# Fitting a two-helix minibinder to a phage integrase domain

An isoleucine beside an aspartate, near the end of a helix, gives this site a greasy spot right next to a negative charge. The target is a phage integrase N-terminal SAM-like domain-containing protein from Moorellaceae, and the binder has 64 residues. Every complex here is modeled, and every outcome is predicted rather than measured.

Target sequence: MTGIERNLVIQFEKIAKHVRENSFQSRKRYRWIFIQFLKFVAITYRLQNIKNLAEKHVIAYVTKLIDENKAQSTILSHLSVIRFYFTKIGLPEIAPNQEIFTMSKTLTKK

Starting binder: SRRAELDEFERFLRRAYRFNVARLDAIIARNPGDREVVRRARRALARINRIFARLFEEIRRARQ

In silico complex, binder last:
Amino acid sequence: MTGIERNLVIQFEKIAKHVRENSFQSRKRYRWIFIQFLKFVAITYRLQNIKNLAEKHVIAYVTKLIDENKAQSTILSHLSVIRFYFTKIGLPEIAPNQEIFTMSKTLTKK
Amino acid sequence: SRRAELDEFERFLRRAYRFNVARLDAIIARNPGDREVVRRARRALARINRIFARLFEEIRRARQ
Repeated sequence: MTGIERNLVIQFEKIAKHVRENSFQSRKRYRWIFIQFLKFVAITYRLQNIKNLAEKHVIAYVTKLIDENKAQSTILSHLSVIRFYFTKIGLPEIAPNQEIFTMSKTLTKK
Repeated sequence: SRRAELDEFERFLRRAYRFNVARLDAIIARNPGDREVVRRARRALARINRIFARLFEEIRRARQ
């Protein structure tokens, strides 16, 4: 793991250790997904400060997932995790909304 | 509101879609005589269209 990757992951872990929402297993999965996103951004953009994460990085990550032939359900799952942690980091102007998956559940009951 | 949040997510997906289409169109424009590059870019555009159609369908379902 490169120094830029390690630096972003350390910054994230300092914030994530205080996040108590969801089950322990869900938190492990969410953290793993967000770390994959951070590693991609670190390599591709040489990003050094987690507060500089922006929409362009999320769009580039979605492009990467599509190029890897991931299904739409996988893309939505990763976007949901990215939205969740953008909110926790304090980036509300660019954080995507988490409620889309909850809304989908509600609609299937009708 | 829920509607405003679904609208914001749709706008994000449309920006992501436009970025991908523009990126692949630029590759084609820079390489018009390279049949392999053009063929690969067109396959990637088909993938982009298919995946984003599915993503927009998820939004449509969430609005119902």

Each mutant is made from, and compared with, the current lead, initially this starting design.

## Helix 1 and the target's Leu79 and Thr63

F9Y ranks far lower than the starting design. The binder's Phe9 rests against the target's Leu76, Leu79 and Arg83, and with tyrosine the model finds no reliable binding arrangement. The added hydroxyl may be costly to bury beside the leucines.

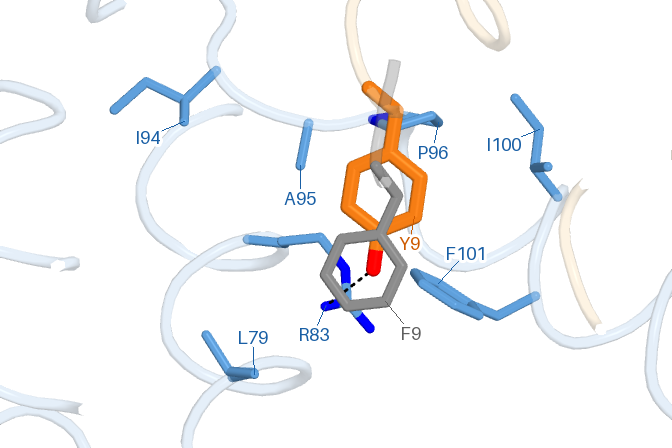
F9Y, with the old side chain gray, the new one orange, and target residues including Leu79, Arg83 and Pro96 blue. These views use one predicted model apiece and draw its polar contacts as dashes; the text goes by what most predictions agree on, which may be fewer bonds.

E8T+F9I+A62Q is predicted to impair binding. Ile9 trades the phenylalanine's partners for the target's Ser80, Thr8 meets the target's Arg83, and Gln62 on helix 2 grazes the target's Leu76. The binder shifts, gaining a hydrogen bond from Arg11 to the target's Ala95 backbone but losing packing against Thr63 and Ile66. No single substitution can be blamed.

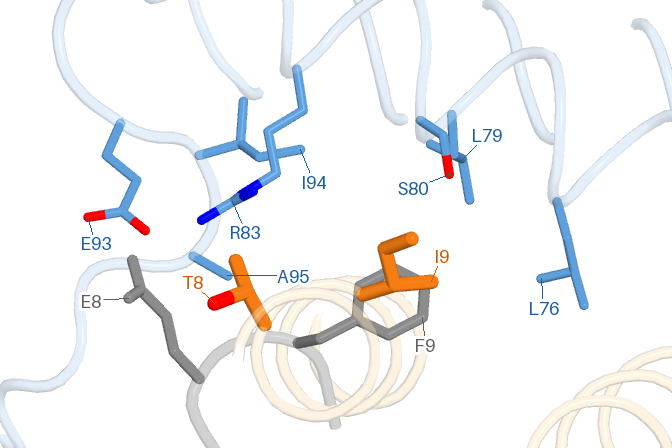
F9I and E8T among target residues including Leu76, Leu79, Ser80 and Arg83.

R14E leaves predicted affinity about the same and is not kept. The binder's Arg14 has no steady partner. In a shifted pose, Glu14 only brushes the target's Phe101, while the binder's Glu8 nears the like-charged Glu93 of the target.

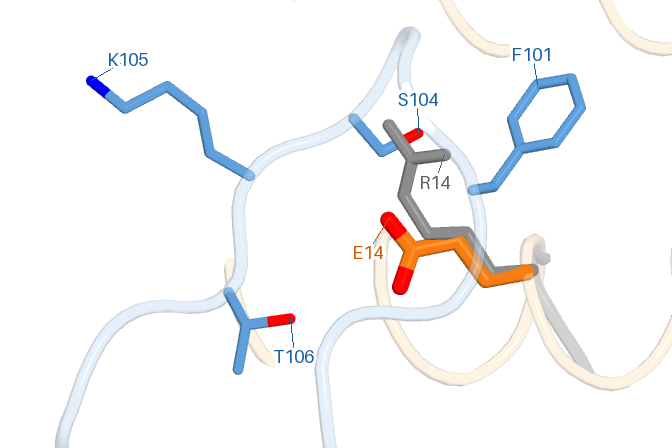
R14E near target Phe101, Ser104, Lys105 and Thr106, with the old binder laid onto the new pose.

N20S is strongly disfavored by the calculation. The binder's Asn20 both hydrogen-bonds to and presses against the target's Thr63, and the mutant cannot be placed with confidence. The shorter serine may supply too little contact for this version of the interface.

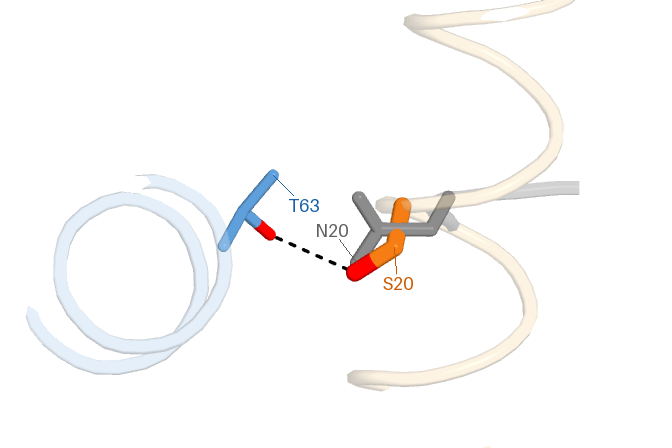
N20S beside target Thr63.

With F9L, predicted affinity falls steeply. Leu9 still touches the target's Leu76 and Leu79 but misses Arg83, and the binder moves. Taken with the tyrosine and isoleucine mutants, this suggests that the position suits a flat, fully nonpolar ring. The starting design remains the current lead.

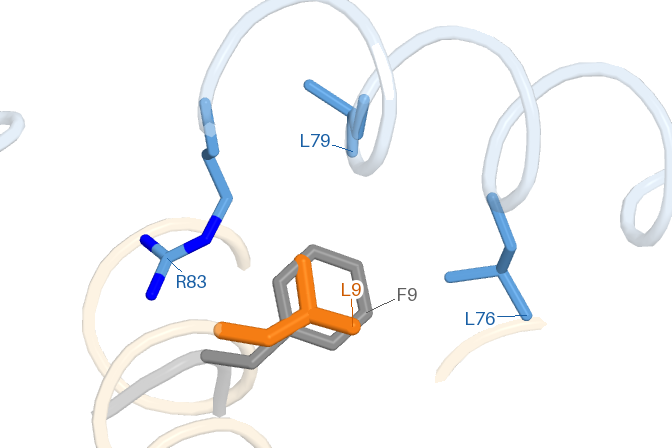
F9L with target Leu76, Leu79 and Arg83.

## Helix 2 along Ile66 and Leu76

I48A is predicted to improve binding and becomes the current lead. The binder's Ile48 leans on the target's Ile66, which alanine scarcely reaches. The neighboring Arg47 now hydrogen-bonds to the Ile66 backbone and lies against the target's Asn69, although Arg15 on helix 1 loses its packing with the target's Glu55. Removing a branched side chain may let helix 2 settle more comfortably.

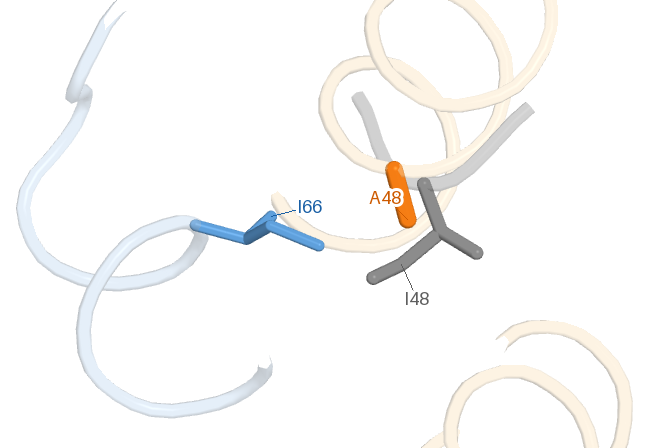
I48A beside target Ile66.

E58G ranks about level with the current lead and is set aside. The binder's Glu58 lies against the target's Leu76, whereas glycine merely skims Leu107. On helix 1, Phe12 and Arg15 gain packing with the target's Ile94 and Glu55 respectively, which may offset the loss.

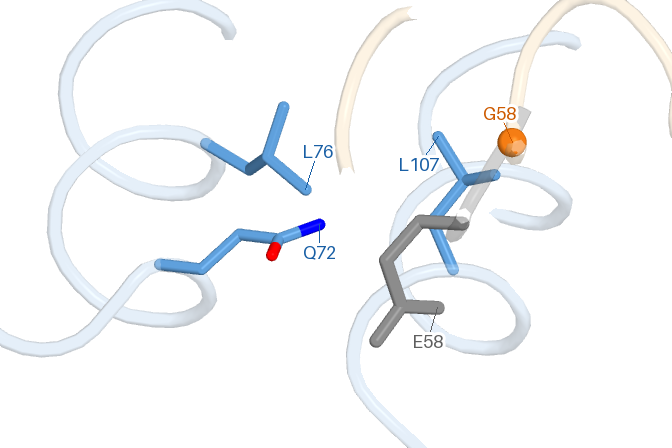
E58G with target Gln72, Leu76 and Leu107.

The F52I mutant is far less likely to bind, by the model. The binder's Phe52 sits against the target's Ile66, and no dependable complex emerges with isoleucine. The replacement is also hydrophobic, so the ring's reach or shape probably matters.

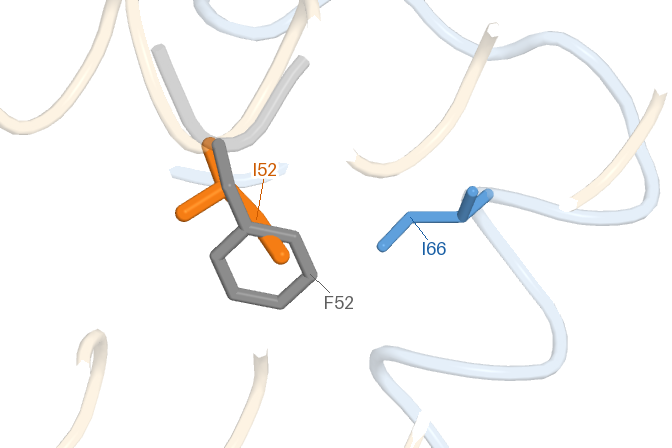
F52I near target Ile66, with the mutant laid onto the earlier pose.

## Both helices across Glu55 to Leu76

F12G+R23H+A48V ranks far lower. In the current lead, Phe12 nestles among the target's Glu55, Val58, Ile59 and Leu79, while Arg23 touches Thr63 and forms a salt bridge with Asp67. Glycine removes the ring and tends to loosen helices, histidine is shorter and mostly uncharged, and valine restores branching near the target's Ile66. Any of these could explain why the mutant has no convincing pose.

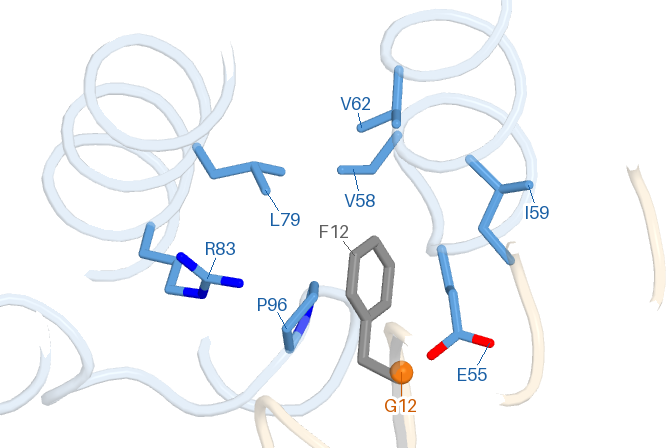
F12G laid onto the earlier pose, among target residues including Glu55, Val58, Ile59 and Leu79.

Predicted affinity drops sharply with R47Q+A48Q+L55M. Gln47 hydrogen-bonds to the target's Asn69 in place of arginine's bond to the Ile66 backbone, and Gln48 hardly reaches Ile66. Met55 keeps leucine's target partners, Gln72 and Leu76, and adds Ile75, while the binder's Asn20 loses its packing against Thr63. The losses may outweigh the new contacts, but the three effects cannot be separated.

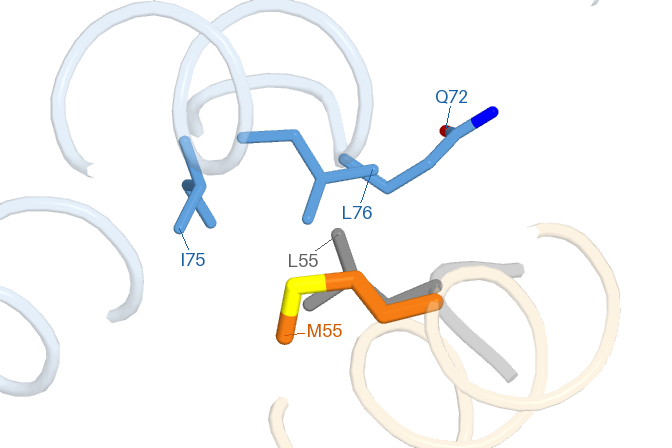
L55M with target Gln72, Ile75 and Leu76.

R61E makes no appreciable difference to the ranking and is not adopted. Near the end of helix 2, neither arginine nor glutamate holds a lasting contact with the target, which probably explains why reversing the charge is tolerated.

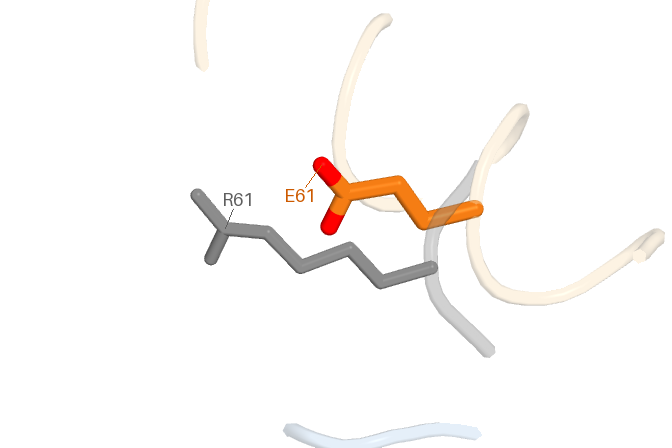
R61E, with no target residue close enough to be drawn.

## Helix 2 from Ile66 to Gln72

The calculation heavily disfavors F52V. Valine is smaller still than isoleucine, and again the binder finds no trustworthy placement. Both replacements branch close to the backbone, which suits helices poorly, and neither offers the broad face that Phe52 presents to the target's Ile66.

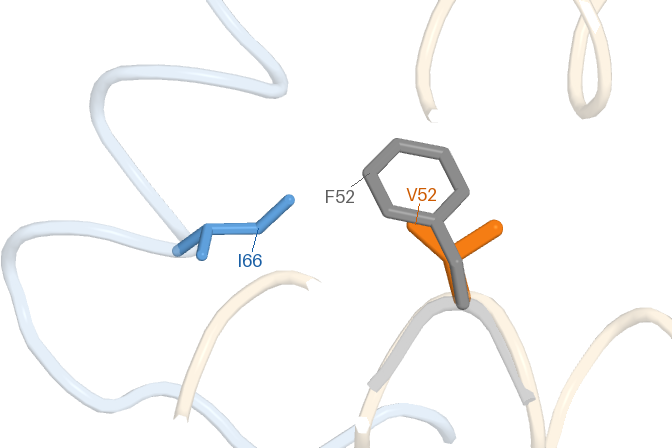
F52V near target Ile66, with the mutant laid onto the earlier pose.

With A44K+I51F+L55Q, predicted affinity rises, and all three substitutions join I48A in the current lead. Ala44 has no regular partner, but Lys44 lies against the target's oppositely charged Asp67. Where Ile51 meets only the target's Ile66, Phe51 spans Ile66, Gln72 and Ile75. Gln55 retains leucine's packing with the target's Gln72 and Leu76 and adds a hydrogen bond to Gln72.

The binder's Arg47 also moves its hydrogen bond from the backbone of Ile66 to that of Asp67, while its Phe9 and Glu58 lose contact with the target's Leu76. Wider nonpolar coverage and better polar pairing plausibly explain the gain, though the credit belongs to the set as a whole.

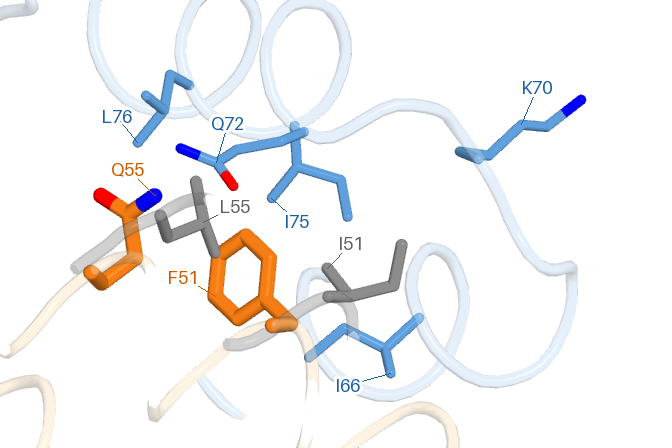
I51F and L55Q with target Ile66, Lys70, Gln72, Ile75 and Leu76.

## The polar flanks of the interface

R15I+R23T+Q55M is predicted to impair binding severely. The binder's Arg15 and Arg23 form salt bridges with the target's Glu55 and Asp67 respectively, and its Gln55 hydrogen-bonds to Gln72. The replacements remove both charges and the amide, and the model cannot settle on a complex. Losing these pairings together is a likely cause, though their separate worth is unknown.

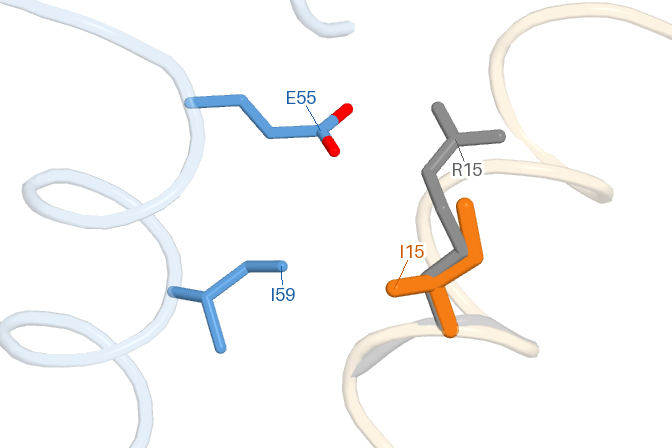
R15I near target Glu55 and Ile59, with the mutant laid onto the earlier pose.

E5K+F19Y+N20S is neither favored nor disfavored, so the current lead stands. Lys5 keeps the contact with the target's Ile100, and Tyr19 those with Ile59 and Thr63. Ser20 preserves the hydrogen bond to Thr63 without asparagine's packing, and the binder's Gln55 stops packing against Gln72.

N20S alone carries a large penalty in the starting design, so its effect appears to depend on context. The remodeled helix 2 or the two accompanying substitutions may compensate here.

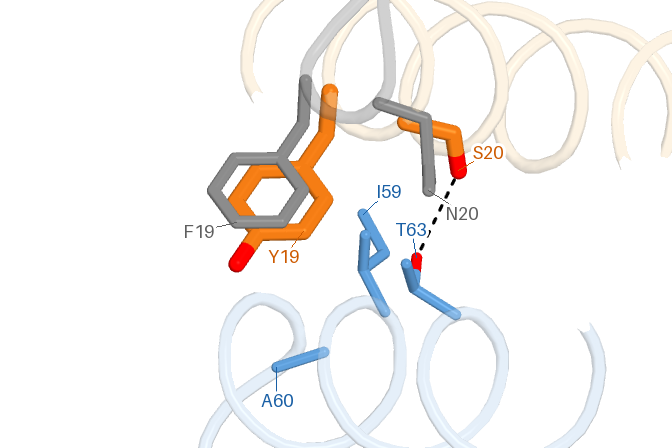
F19Y and N20S with target Ile59, Ala60 and Thr63.

E5K by itself leaves predicted binding essentially unchanged and is not retained. The binder's Glu5 rests on the target's Ile100, while Lys5 only grazes Pro96 and Glu99. This end of helix 1 seems to accept either charge.

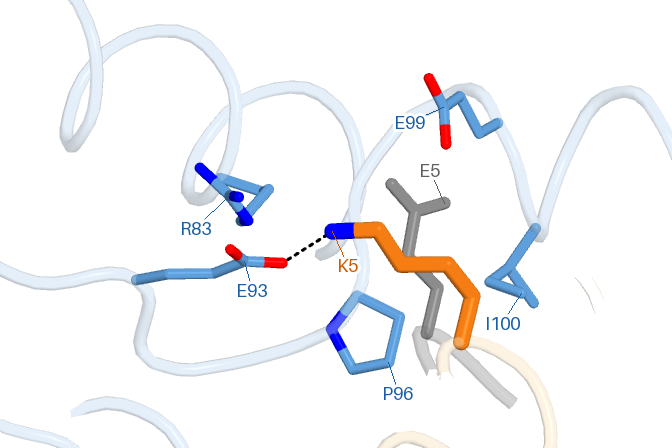
E5K among target residues including Pro96, Glu99 and Ile100.

F19Y alone ranks alongside the current lead without replacing it. Both rings cover the target's Ile59 and Thr63, although the binder's Gln55 loses its hydrogen bond to Gln72. Unlike position 9, position 19 apparently has room for a hydroxyl.

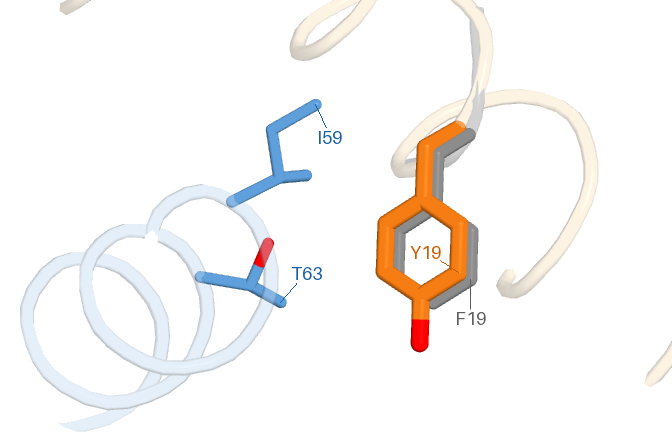
F19Y with target Ile59 and Thr63.

With R54K, predicted affinity holds about steady, and arginine stays. Lys54 on helix 2 still lies against the target's Gln72, but the hydrogen bonds to it from binder positions 54 and 55 both disappear. Those bonds may therefore contribute little while the packing remains.

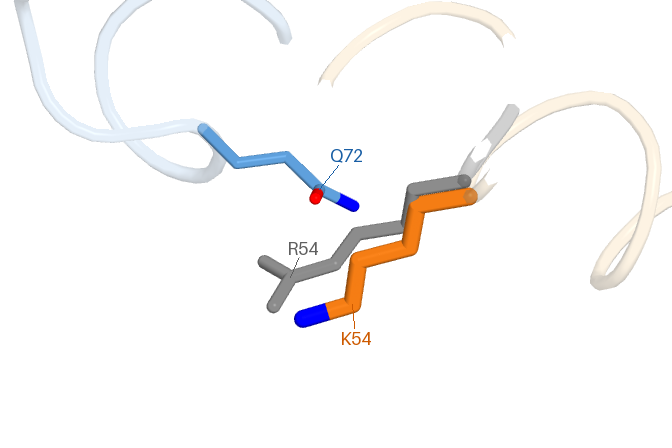
R54K beside target Gln72.

## The whole interface

The best design carries A44K+I48A+I51F+L55Q. It ranks far higher than the start, and its interface is modeled with confidence.

Final binder: SRRAELDEFERFLRRAYRFNVARLDAIIARNPGDREVVRRARRKLARANRFFARQFEEIRRARQ

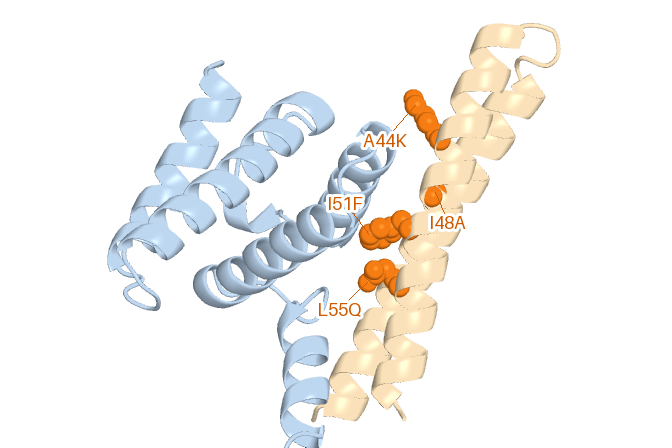
The final complex, with the target pale blue, the binder pale orange, and side chains that differ from the start as orange spheres.

The predictions favor a binder that lays aromatic rings over this target's nonpolar residues. The clearest cases are Phe9, which ends up against the target's Pro96, and Phe52, against Ile66. The binder's Phe12, between Ile59 and Leu79, and its Phe51, across Ile66 and Ile75, fit the pattern, though their evidence comes from combined substitutions. At binder position 48, a small alanine is preferred to isoleucine.

Around that core, the favored design supplies polar partners: Arg15 for the target's Glu55, Asn20 for its Thr63, Arg23, Lys44 and Arg47 around its Asp67, and Gln55 beside its Gln72. Binder positions 5, 14, 19, 54, 58 and 61 tolerate the replacements tried. The calculations argue against a hydroxyl or an aliphatic side chain at 9, isoleucine or valine at 52, and stripping several polar pairings at once. They also caution against assuming that a substitution tolerated in one background, such as serine at 20, will be tolerated in another.